Fitting a helical minibinder to a MAGE domain

Much of this site is hydrocarbon: leucines, isoleucines and valines on helices and strands, interspersed with charged side chains and backbone groups that can form hydrogen bonds. The chemical problem is to cover the oily surface closely without stranding polar groups away from water.

The target is a MAGE domain-containing protein from the TACK group, possibly a single domain of it: MDYDEEIRVKMRKALQLLLLPKARAPGVKGWELKRTLGKDYKKVLDVLSSELEKIGLTVKVVNESGDITSSVQESDFDDARYYVIFKEPPSLRDATTSGMSVDDMAALTIALSYLASKHGKAPIKEIEKLLKEKLPNWKVEWNIRRFVRKGYLNRDGEMLSIGWRSLVEVDLKTLLTLLLSAPTKES

The starting binder has 66 residues and meets the target with two helices: DDDDDDEEELIELLEELQEEAEFVFDEYKDGRISPEEAEVYGEHYFIQFIVVVILMELEKEANAPQ

In silico complex, binder last:
Amino acid sequence: MDYDEEIRVKMRKALQLLLLPKARAPGVKGWELKRTLGKDYKKVLDVLSSELEKIGLTVKVVNESGDITSSVQESDFDDARYYVIFKEPPSLRDATTSGMSVDDMAALTIALSYLASKHGKAPIKEIEKLLKEKLPNWKVEWNIRRFVRKGYLNRDGEMLSIGWRSLVEVDLKTLLTLLLSAPTKES
Amino acid sequence: DDDDDDEEELIELLEELQEEAEFVFDEYKDGRISPEEAEVYGEHYFIQFIVVVILMELEKEANAPQ
């Protein structure tokens, strides 16, 4: 009777499973999705992918051998991992190919996650200490300055905080609707 | 009643996200994942960061007494 409603509830569960952080590795294994969503989890992922693409996001699949595919239908292997990413690359990667590499994106995420865990603000020295475990001092200073210049971080004296740009790369209102749609709760 | 526990859960998610981002950083630097894989993982973590921040803001709004 409510097959469309059931799919919508399962879509929300899939989105929560994909987007809430987990220890060890990114993404969600296909068998985890199958256990949570049932045998029709691939159909749920197709619906979810359609909705996410409306807000500039998409589902990407990485097979066990590391092969990347954008097609959810062809990636129905229970052992593959499923990710939510941007349909178009964020502007941070558009700078230069040298110096604004994958290292820079990872460093930004480390810094942002730490700041958020400290309620949005922390001393710059704490961020520097975290990043210096991974990068030379000159590169840490350069990356923090670049993140502030681009608006991903905000600097006020000796404190860093989450910058405005970190929060506007995604259509937050639409994502909230997909993630938190309360009307499908039947209790 | 469990408001402090809800905020602690969100803080734990952020700590887990930080650890995951550090793990991917190490895997990339050690050459165990390709640059293309690292881009997928990095974008995914950034989106997860946004989600957790949204949930924290909703928690603050739900508990605001004003």
């Amino acid at each position: 009777m409510d097959y469309d409603e059931e799919i919508r509830v399962k879509m929300r569960k899939a989105l929560q499973l994909l987007l809430l952080p987990k220890a060890r590795a990114p993404g969600v294994k296909g068998w985890e999705l199958k256990r949570t969503l049932g045998k029709d989890y691939k159909k749920v992922l197709d619906v979810l992918s359609s909705e996410l693409e409306k807000i500039g996001l998409t589902v990407k699949v990485v097979n066990e051998s590391g092969d990347i595919t954008s097609s959810v239908q062809e990636s129905d292997f229970d052992d593959a991992r499923y990710y939510v990413i941007f349909k178009e690359p964020p502007s941070l990667r558009d700078a230069t190919t040298s110096g604004m590499s994958v290292d820079d994106m990872a460093a930004l995420t480390i810094a942002l996650s730490y700041l958020a865990s400290k309620h949005g603000k922390a001393p710059i020295k704490e961020i520097e200490k975290l990043l210096k475990e991974k990068l030379p001092n000159w590169k840490v200073e350069w990356n923090i300055r670049r993140f502030v210049r681009k608006g991903y971080l905000n600097r006020d004296g000796e404190m860093l905080s989450i910058g405005w740009r970190s929060l506007v790369e995604v259509d937050l209102k639409t994502l909230l609707t997909l993630l938190l749609s309360a009307p499908t709760k039947e209790s | 009643d469990d408001d402090d526990d809800d905020e602690e859960e969100l803080i734990e998610l952020l700590e887990e996200l930080q650890e995951e981002a550090e793990f991917v950083f190490d895997e990339y630097k050690d050459g165990r994942i390709s640059p293309e894989e690292a881009e997928v993982y990095g974008e995914h973590y950034f989106i997860q960061f946004i989600v957790v921040v949204i949930l924290m803001e909703l928690e603050k709004e739900a508990n605001a007494p004003q």

All structures and binding effects here are computed, reflecting a prediction model's judgment of the interface rather than any measurement. Each candidate makes swaps in the binder and is compared with the baseline, the best design up to that point.

1. The first candidate combines p.Tyr28Trp, p.Glu43Gly and p.Leu58Val. Tyr28 rests on target Val102 and Leu58 on target Leu176, while Glu43 lies against target Ile85, Phe86 and Pro90 and hydrogen-bonds to the Phe86 backbone. The set is predicted to be damaging, and no reliable bound arrangement emerges. Glycine cannot make that side-chain bond and may loosen the helix, but any of the swaps could be responsible.

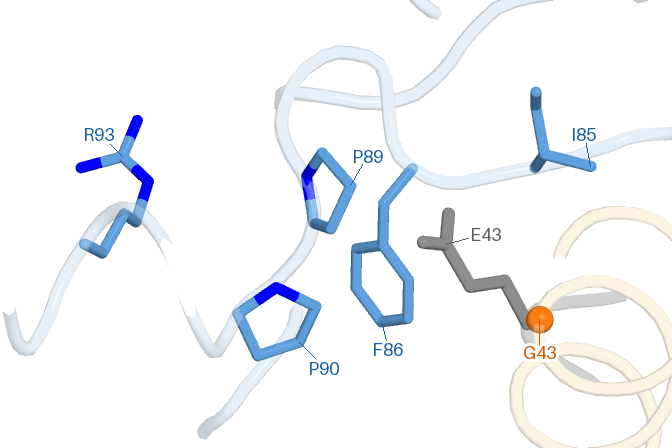
Binder swap p.Glu43Gly beside target Ile85, Phe86 and Pro90, with the old side chain in gray, the new in orange and target residues in blue. Only one of the repeated predictions is pictured each time, with dashes for its possible hydrogen bonds; a bond that most other predictions lack is treated as absent in the text.

2. With p.Leu55Phe, an aromatic ring replaces a leucine that touches target Leu180. Predicted affinity falls. The ring keeps Leu180 and adds target Leu20, but binder Val40 loses target Lys60. The extra bulk may shift how the second helix sits.

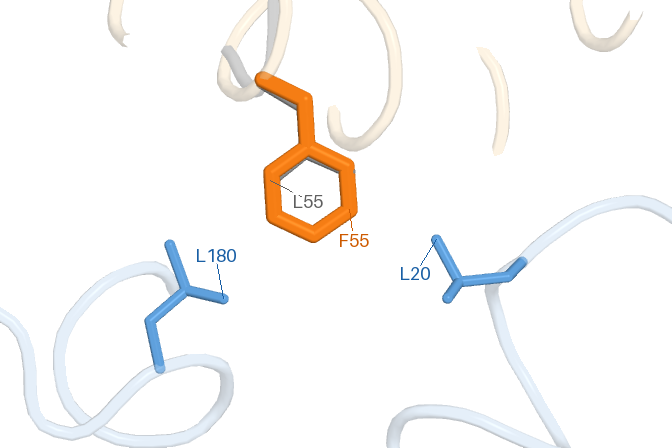
Binder swap p.Leu55Phe with target Leu20 and Leu180.

3. Next come p.Leu17Phe, p.Phe25Tyr and p.Val52Phe. Leu17 grazes target Pro21 and Ser113, Val52 sits against that same proline, and Phe25 contacts target Asp103, Ala106, Lys134 and Leu135. The combination is predicted to be damaging, and the model cannot place the binder with confidence. Every swap adds size, so crowding is plausible, though its source is unresolved.

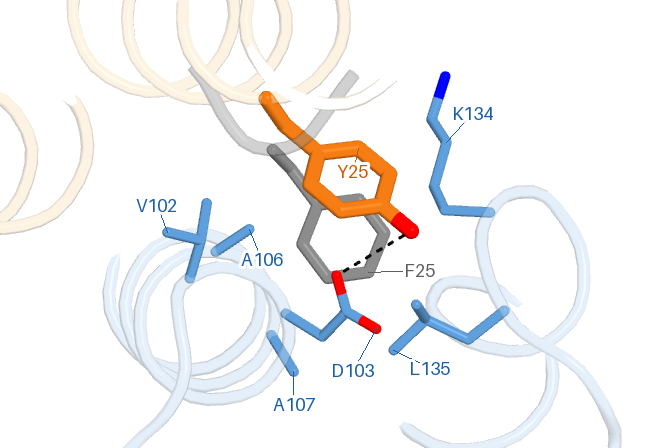
Binder swap p.Phe25Tyr among target Asp103, Ala106, Lys134 and Leu135.

4. The single swap p.Ala21Thr alters a first-helix residue whose methyl group meets target Thr109. Predicted affinity rises, and this candidate becomes the baseline. Threonine keeps Thr109 and also reaches target Ala106 and Ile110, while binder Lys29 gains a hydrogen bond to the backbone of target Lys134. A small branched side chain seems to fill space that alanine leaves empty.

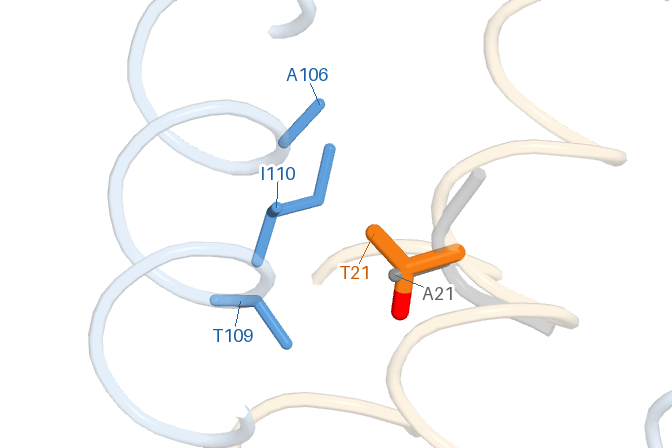
Binder swap p.Ala21Thr with target Ala106, Thr109 and Ile110.

5. In p.Ala38Gly, the binder gives up a methyl group that leans on target Val102. The swap is predicted to be damaging. Glycine hardly reaches the valine, and binder Gln18 and Val40 lose target Ile110 and Ile68, respectively. Alanine probably supplies both a snug contact and a steadier helix.

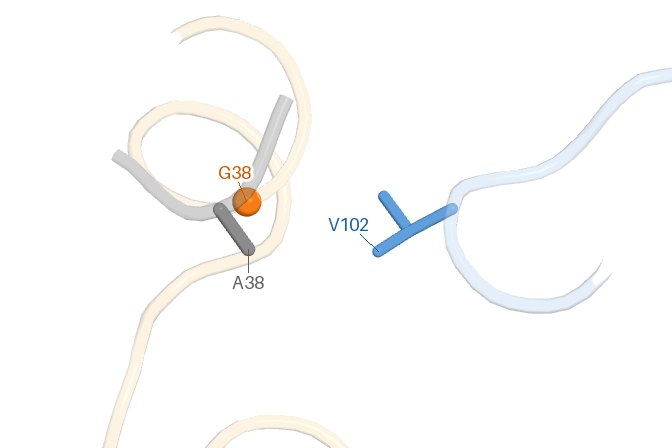
Binder swap p.Ala38Gly next to target Val102.

6. This candidate joins p.Glu16Tyr, p.Val40Met and p.Tyr41Ile. Glu16 has no lasting partner, Val40 touches target Lys60, Ile68 and Tyr83, and Tyr41 touches target Pro26 and Tyr83. Predicted affinity drops. Yet Tyr16 lies along target Pro21, Lys22 and Ala23 and bonds to the loop's backbone, Met40 adds target Val62 and Ile85, and Ile41 keeps its neighbors. Binder Gln18 does lose target Ile110, but the contacts offer no clear explanation.

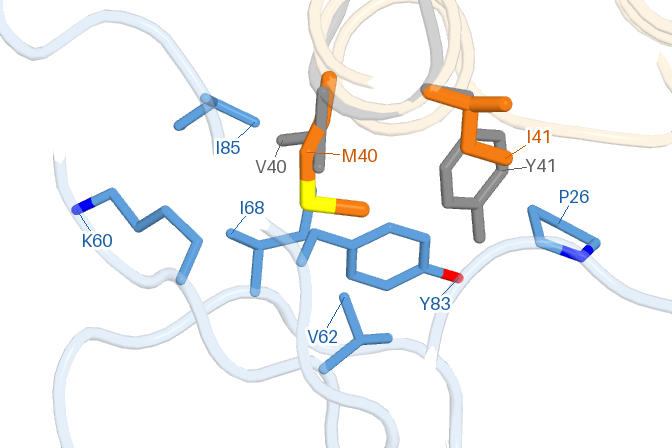
Binder swaps p.Val40Met and p.Tyr41Ile near target Pro26, Lys60, Val62, Ile68, Tyr83 and Ile85.

7. The swap p.His44Lys replaces a ring that rests on target Tyr83 and hydrogen-bonds to the backbones of target Leu18 and Val84. The change is predicted to be damaging. Lysine retains Tyr83 but makes neither bond, and binder Tyr45 slips off target Pro26. Histidine's compact ring, with a nitrogen on each side, likely bridges these backbone groups in a way a flexible amine cannot.

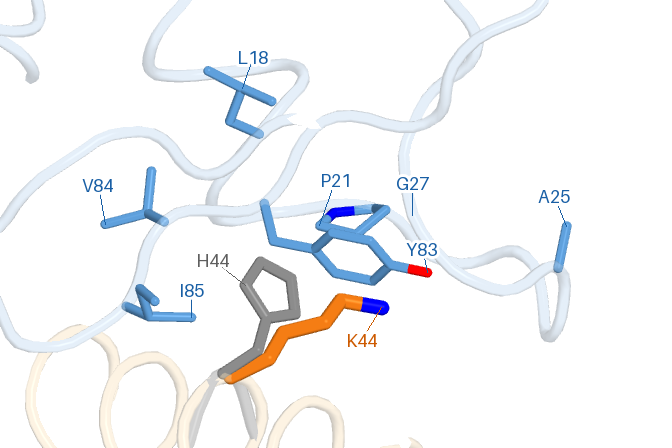
Binder swap p.His44Lys with target Leu18, Tyr83 and Val84.

8. Here p.Leu13Met, p.Val24Tyr and p.Tyr45Leu arrive together. Leu13 contacts target Pro21, Tyr45 contacts target Pro26, and Val24 has no consistent partner. The trio is predicted to be advantageous and forms the new baseline. Met13 and Leu45 keep their prolines, and Tyr24 brushes target Val102, Met105 and Ala106. Binder Leu17 settles onto Pro21, while binder Phe46 loses target Glu169. Closer nonpolar cover of the proline-bearing loop may help, but no swap can be credited alone.

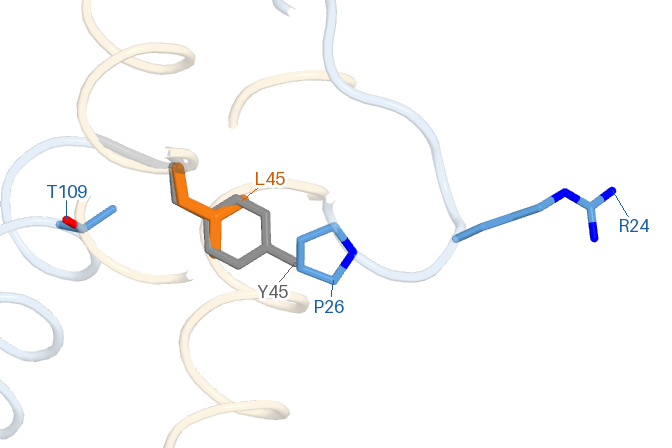
Binder swap p.Tyr45Leu near target Arg24, Pro26 and Thr109.

9. The swaps p.Glu36Lys and p.Glu43Lys reverse two charges, accompanied by p.Ile54Met. Glu36 skims target Ile68, Glu43 holds target Ile85 and Phe86, including the backbone bond, and Ile54 meets target Leu172 and Leu176. Predicted affinity falls sharply. Lys36 remains peripheral and Met54 keeps both leucines, but Lys43 loses Phe86 and the bond, and binder Ile47 loses target Leu57. Position 43 is a reasonable suspect, since lysine's charged tip cannot accept a hydrogen bond as glutamate can.

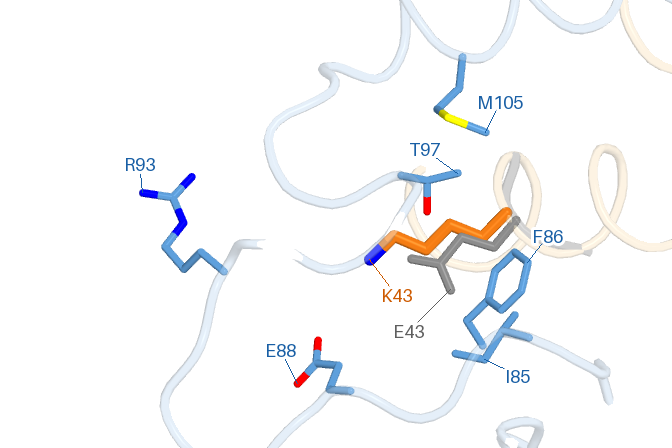
Binder swap p.Glu43Lys near target Ile85, Phe86 and Arg93.

10. Three side chains shrink in p.Asp6Ala, p.Glu22Ala and p.Leu55Ala. Asp6 has no regular target contact, Glu22 lies against target Ile110 and Lys134, and Leu55 now only grazes target Leu20. Together they are predicted to be damaging. Ala22 scarcely reaches its neighbors, Ala6 and Ala55 hold nothing, and binder Phe25 loses target Val102. Removing glutamate's length and negative charge from beside a lysine may contribute.

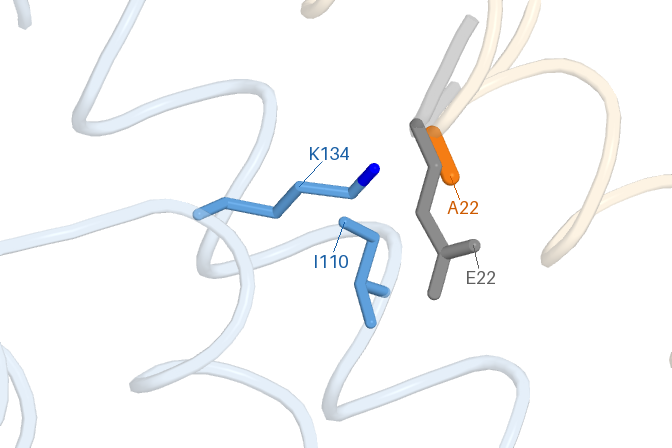
Binder swap p.Glu22Ala with target Ile110 and Lys134.

11. The candidate carries p.Ile11Leu, p.Glu16Asn and p.His44Tyr. Ile11 touches target Ser117, Glu16 brushes the target loop from Pro21 to Ala23, and His44 bridges the backbones of target Leu18 and Val84 beside Tyr83. Predicted affinity declines. Leu11 keeps Ser117, and Asn16 stays marginal. Tyr44 covers more surface, including target Pro26 and Gly27, and still bonds to Leu18, but the Val84 bond is gone. As with lysine, the broken bridge is a likely cost, though here it is not isolated.

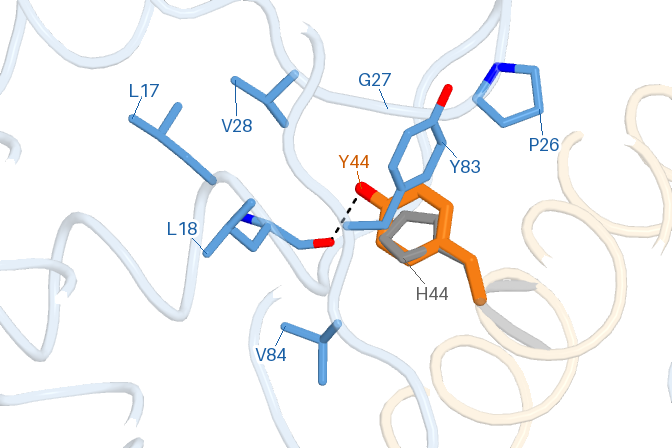
Binder swap p.His44Tyr among target Leu18, Pro26, Gly27, Tyr83 and Val84.

12. Now p.Ile11Asp is combined with p.Glu39Phe and p.Glu43Asn. Ile11 rests on target Ser117, Glu39 just reaches target Val102, and Glu43 contacts target Ile85 and Phe86 with its backbone bond. The result is predicted to be severely damaging. Asn43 preserves those interactions and Phe39 meets target Pro89, Val102 and Met105, but Asp11 disengages. Binder Leu14 also loses Ser117, and binder Thr21 loses target Ala106. A charge at position 11 may unseat the first helix, although the other swaps cannot be cleared.

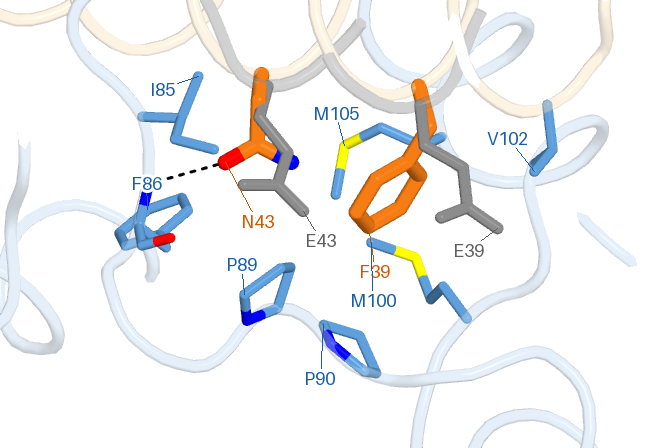
Binder swaps p.Glu43Asn and p.Glu39Phe near target Ile85, Phe86, Pro89, Val102 and Met105.

13. The second helix receives p.Gly42Ile, p.Glu43Gln and p.Ile54Ala. Gly42 makes only glancing contact with target Met105 and Thr109, Glu43 engages target Ile85 and Phe86, and Ile54 touches target Leu172 and Leu176. Predicted affinity rises, making this the baseline. Ile42 nestles against target Met105 and Ala106, Gln43 keeps its neighbors and the Phe86 backbone bond, and Ala54 still meets both leucines. Binder Phe46 gains target Thr109 and Glu169. Filling the gap at 42 and keeping glutamate's reach without its charge could each help, but their shares are unknown.

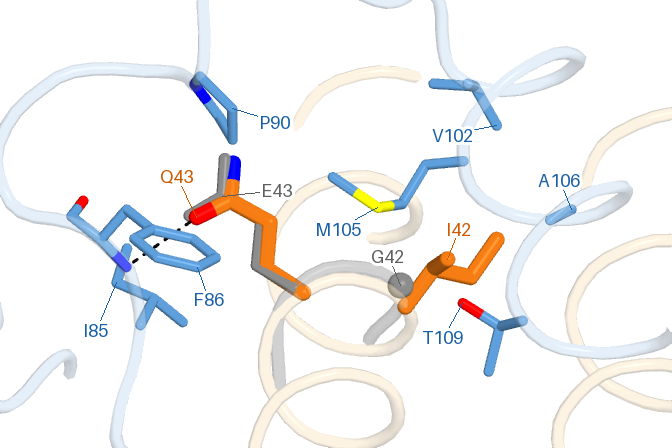
Binder swaps p.Glu43Gln and p.Gly42Ile with target Ile85, Phe86, Met105 and Ala106.

14. The swaps p.Ile11Leu and p.Glu22Ala return, alongside p.Val40Ile. Ile11 contacts target Ser117, Glu22 contacts target Ile110 and Lys134, and Val40 sits on target Ile68, Tyr83 and Ile85. This set is predicted to be damaging. Leu11 adds target His119 as binder Glu7 loses its hydrogen bond to that residue. Ile40 adds target Lys60 and Val62, while Ala22 again falls short of its neighbors. The weakened polar interactions may outweigh the extra packing.

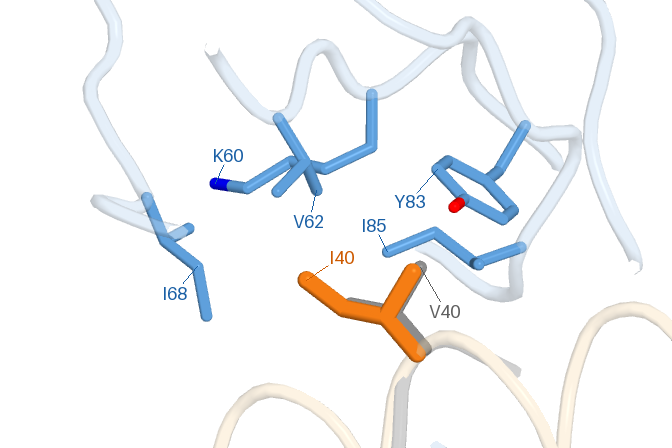
Binder swap p.Val40Ile among target Lys60, Val62, Ile68, Tyr83 and Ile85.

15. This time p.Ile11Leu accompanies p.Glu39Met and p.Tyr41Ile. Ile11 meets target Ser117, Glu39 skims target Val102, and Tyr41 leans on target Tyr83. The swaps are predicted to be tolerated, with no clear gain, so the baseline stands. Leu11 adds target His119, Met39 spreads across target Met100, Ser101, Val102 and Met105, and Ile41 adds target Pro26. Binder Phe46 loses target Glu169. These positions may simply be permissive, or gains and losses may cancel.

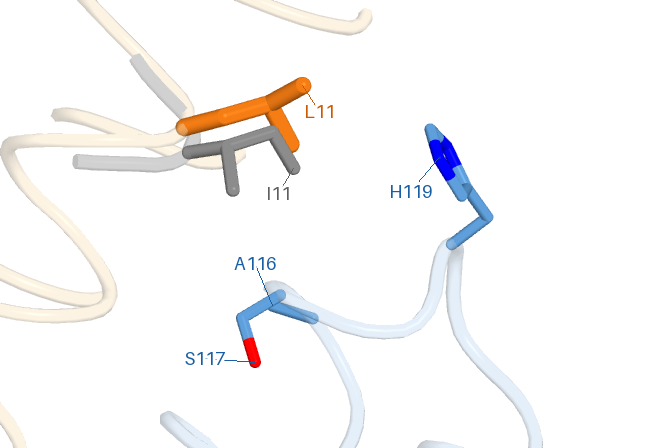
Binder swap p.Ile11Leu with target Ala116, Ser117 and His119.

16. With p.Phe25Leu, the binder trades away a ring touching target Val102, Asp103, Ala106, Lys134 and Leu135. Predicted affinity is essentially unchanged, and the baseline is kept. Leucine holds only Ala106 and Lys134, and binder Phe46 loses target Thr109. A smaller hydrophobic side chain seems sufficient here.

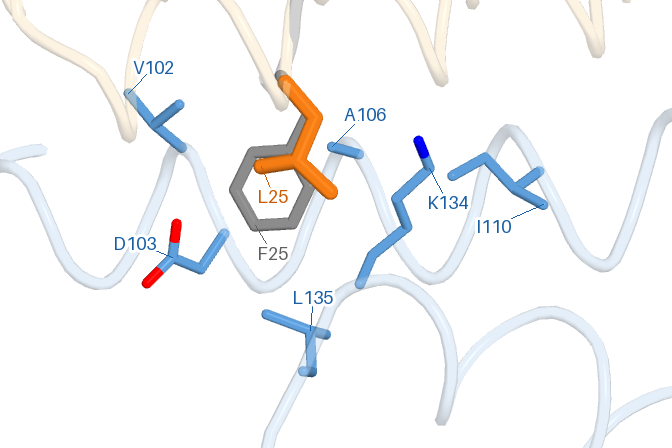
Binder swap p.Phe25Leu among target Val102, Asp103, Ala106, Lys134 and Leu135.

The best design overall is candidate 13, with a confidently modelled interface and a predicted affinity far above the start. It carries p.Leu13Met, p.Ala21Thr, p.Val24Tyr, p.Gly42Ile, p.Glu43Gln, p.Tyr45Leu and p.Ile54Ala.

Its sequence is: DDDDDDEEELIEMLEELQEETEFYFDEYKDGRISPEEAEVYIQHLFIQFIVVVALMELEKEANAPQ

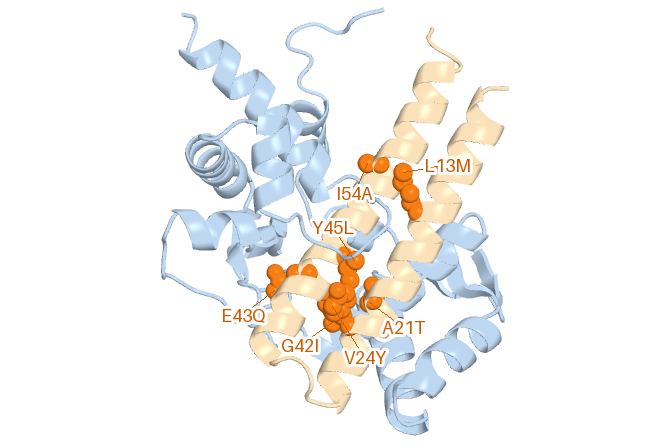
The final complex, with the target in pale blue, the binder in pale orange and side chains that differ from the start as orange spheres.

The predictions favor a nonpolar second-helix face anchored by hydrogen bonds to the target's backbone. Binder Phe46, Ile47, Phe49 and Ile50, never swapped here, cover target Phe86, Leu112, Val170 and their neighbors. Next to them, the preferred residues are histidine at binder position 44, bridging target Leu18 and Val84, and glutamine at 43, bonding to target Phe86. Binder Thr21 and Ile42 fill space along the target helix around Ala106, and Ala38 supplies a methyl group for target Val102. Of these, only positions 21, 38 and 44 are tested singly.

On the first helix, the predictions lean toward an aliphatic residue at 11, phenylalanine or leucine at 25, and glutamate at 22 beside target Lys134. They disfavor glycine at 38, lysine at 44 and phenylalanine at 55. Evidence from combined swaps also suggests avoiding aspartate at 11, tyrosine at 44, and glycine, lysine or asparagine at 43. Extra contact alone does not reliably raise predicted affinity, especially when it costs an existing hydrogen bond.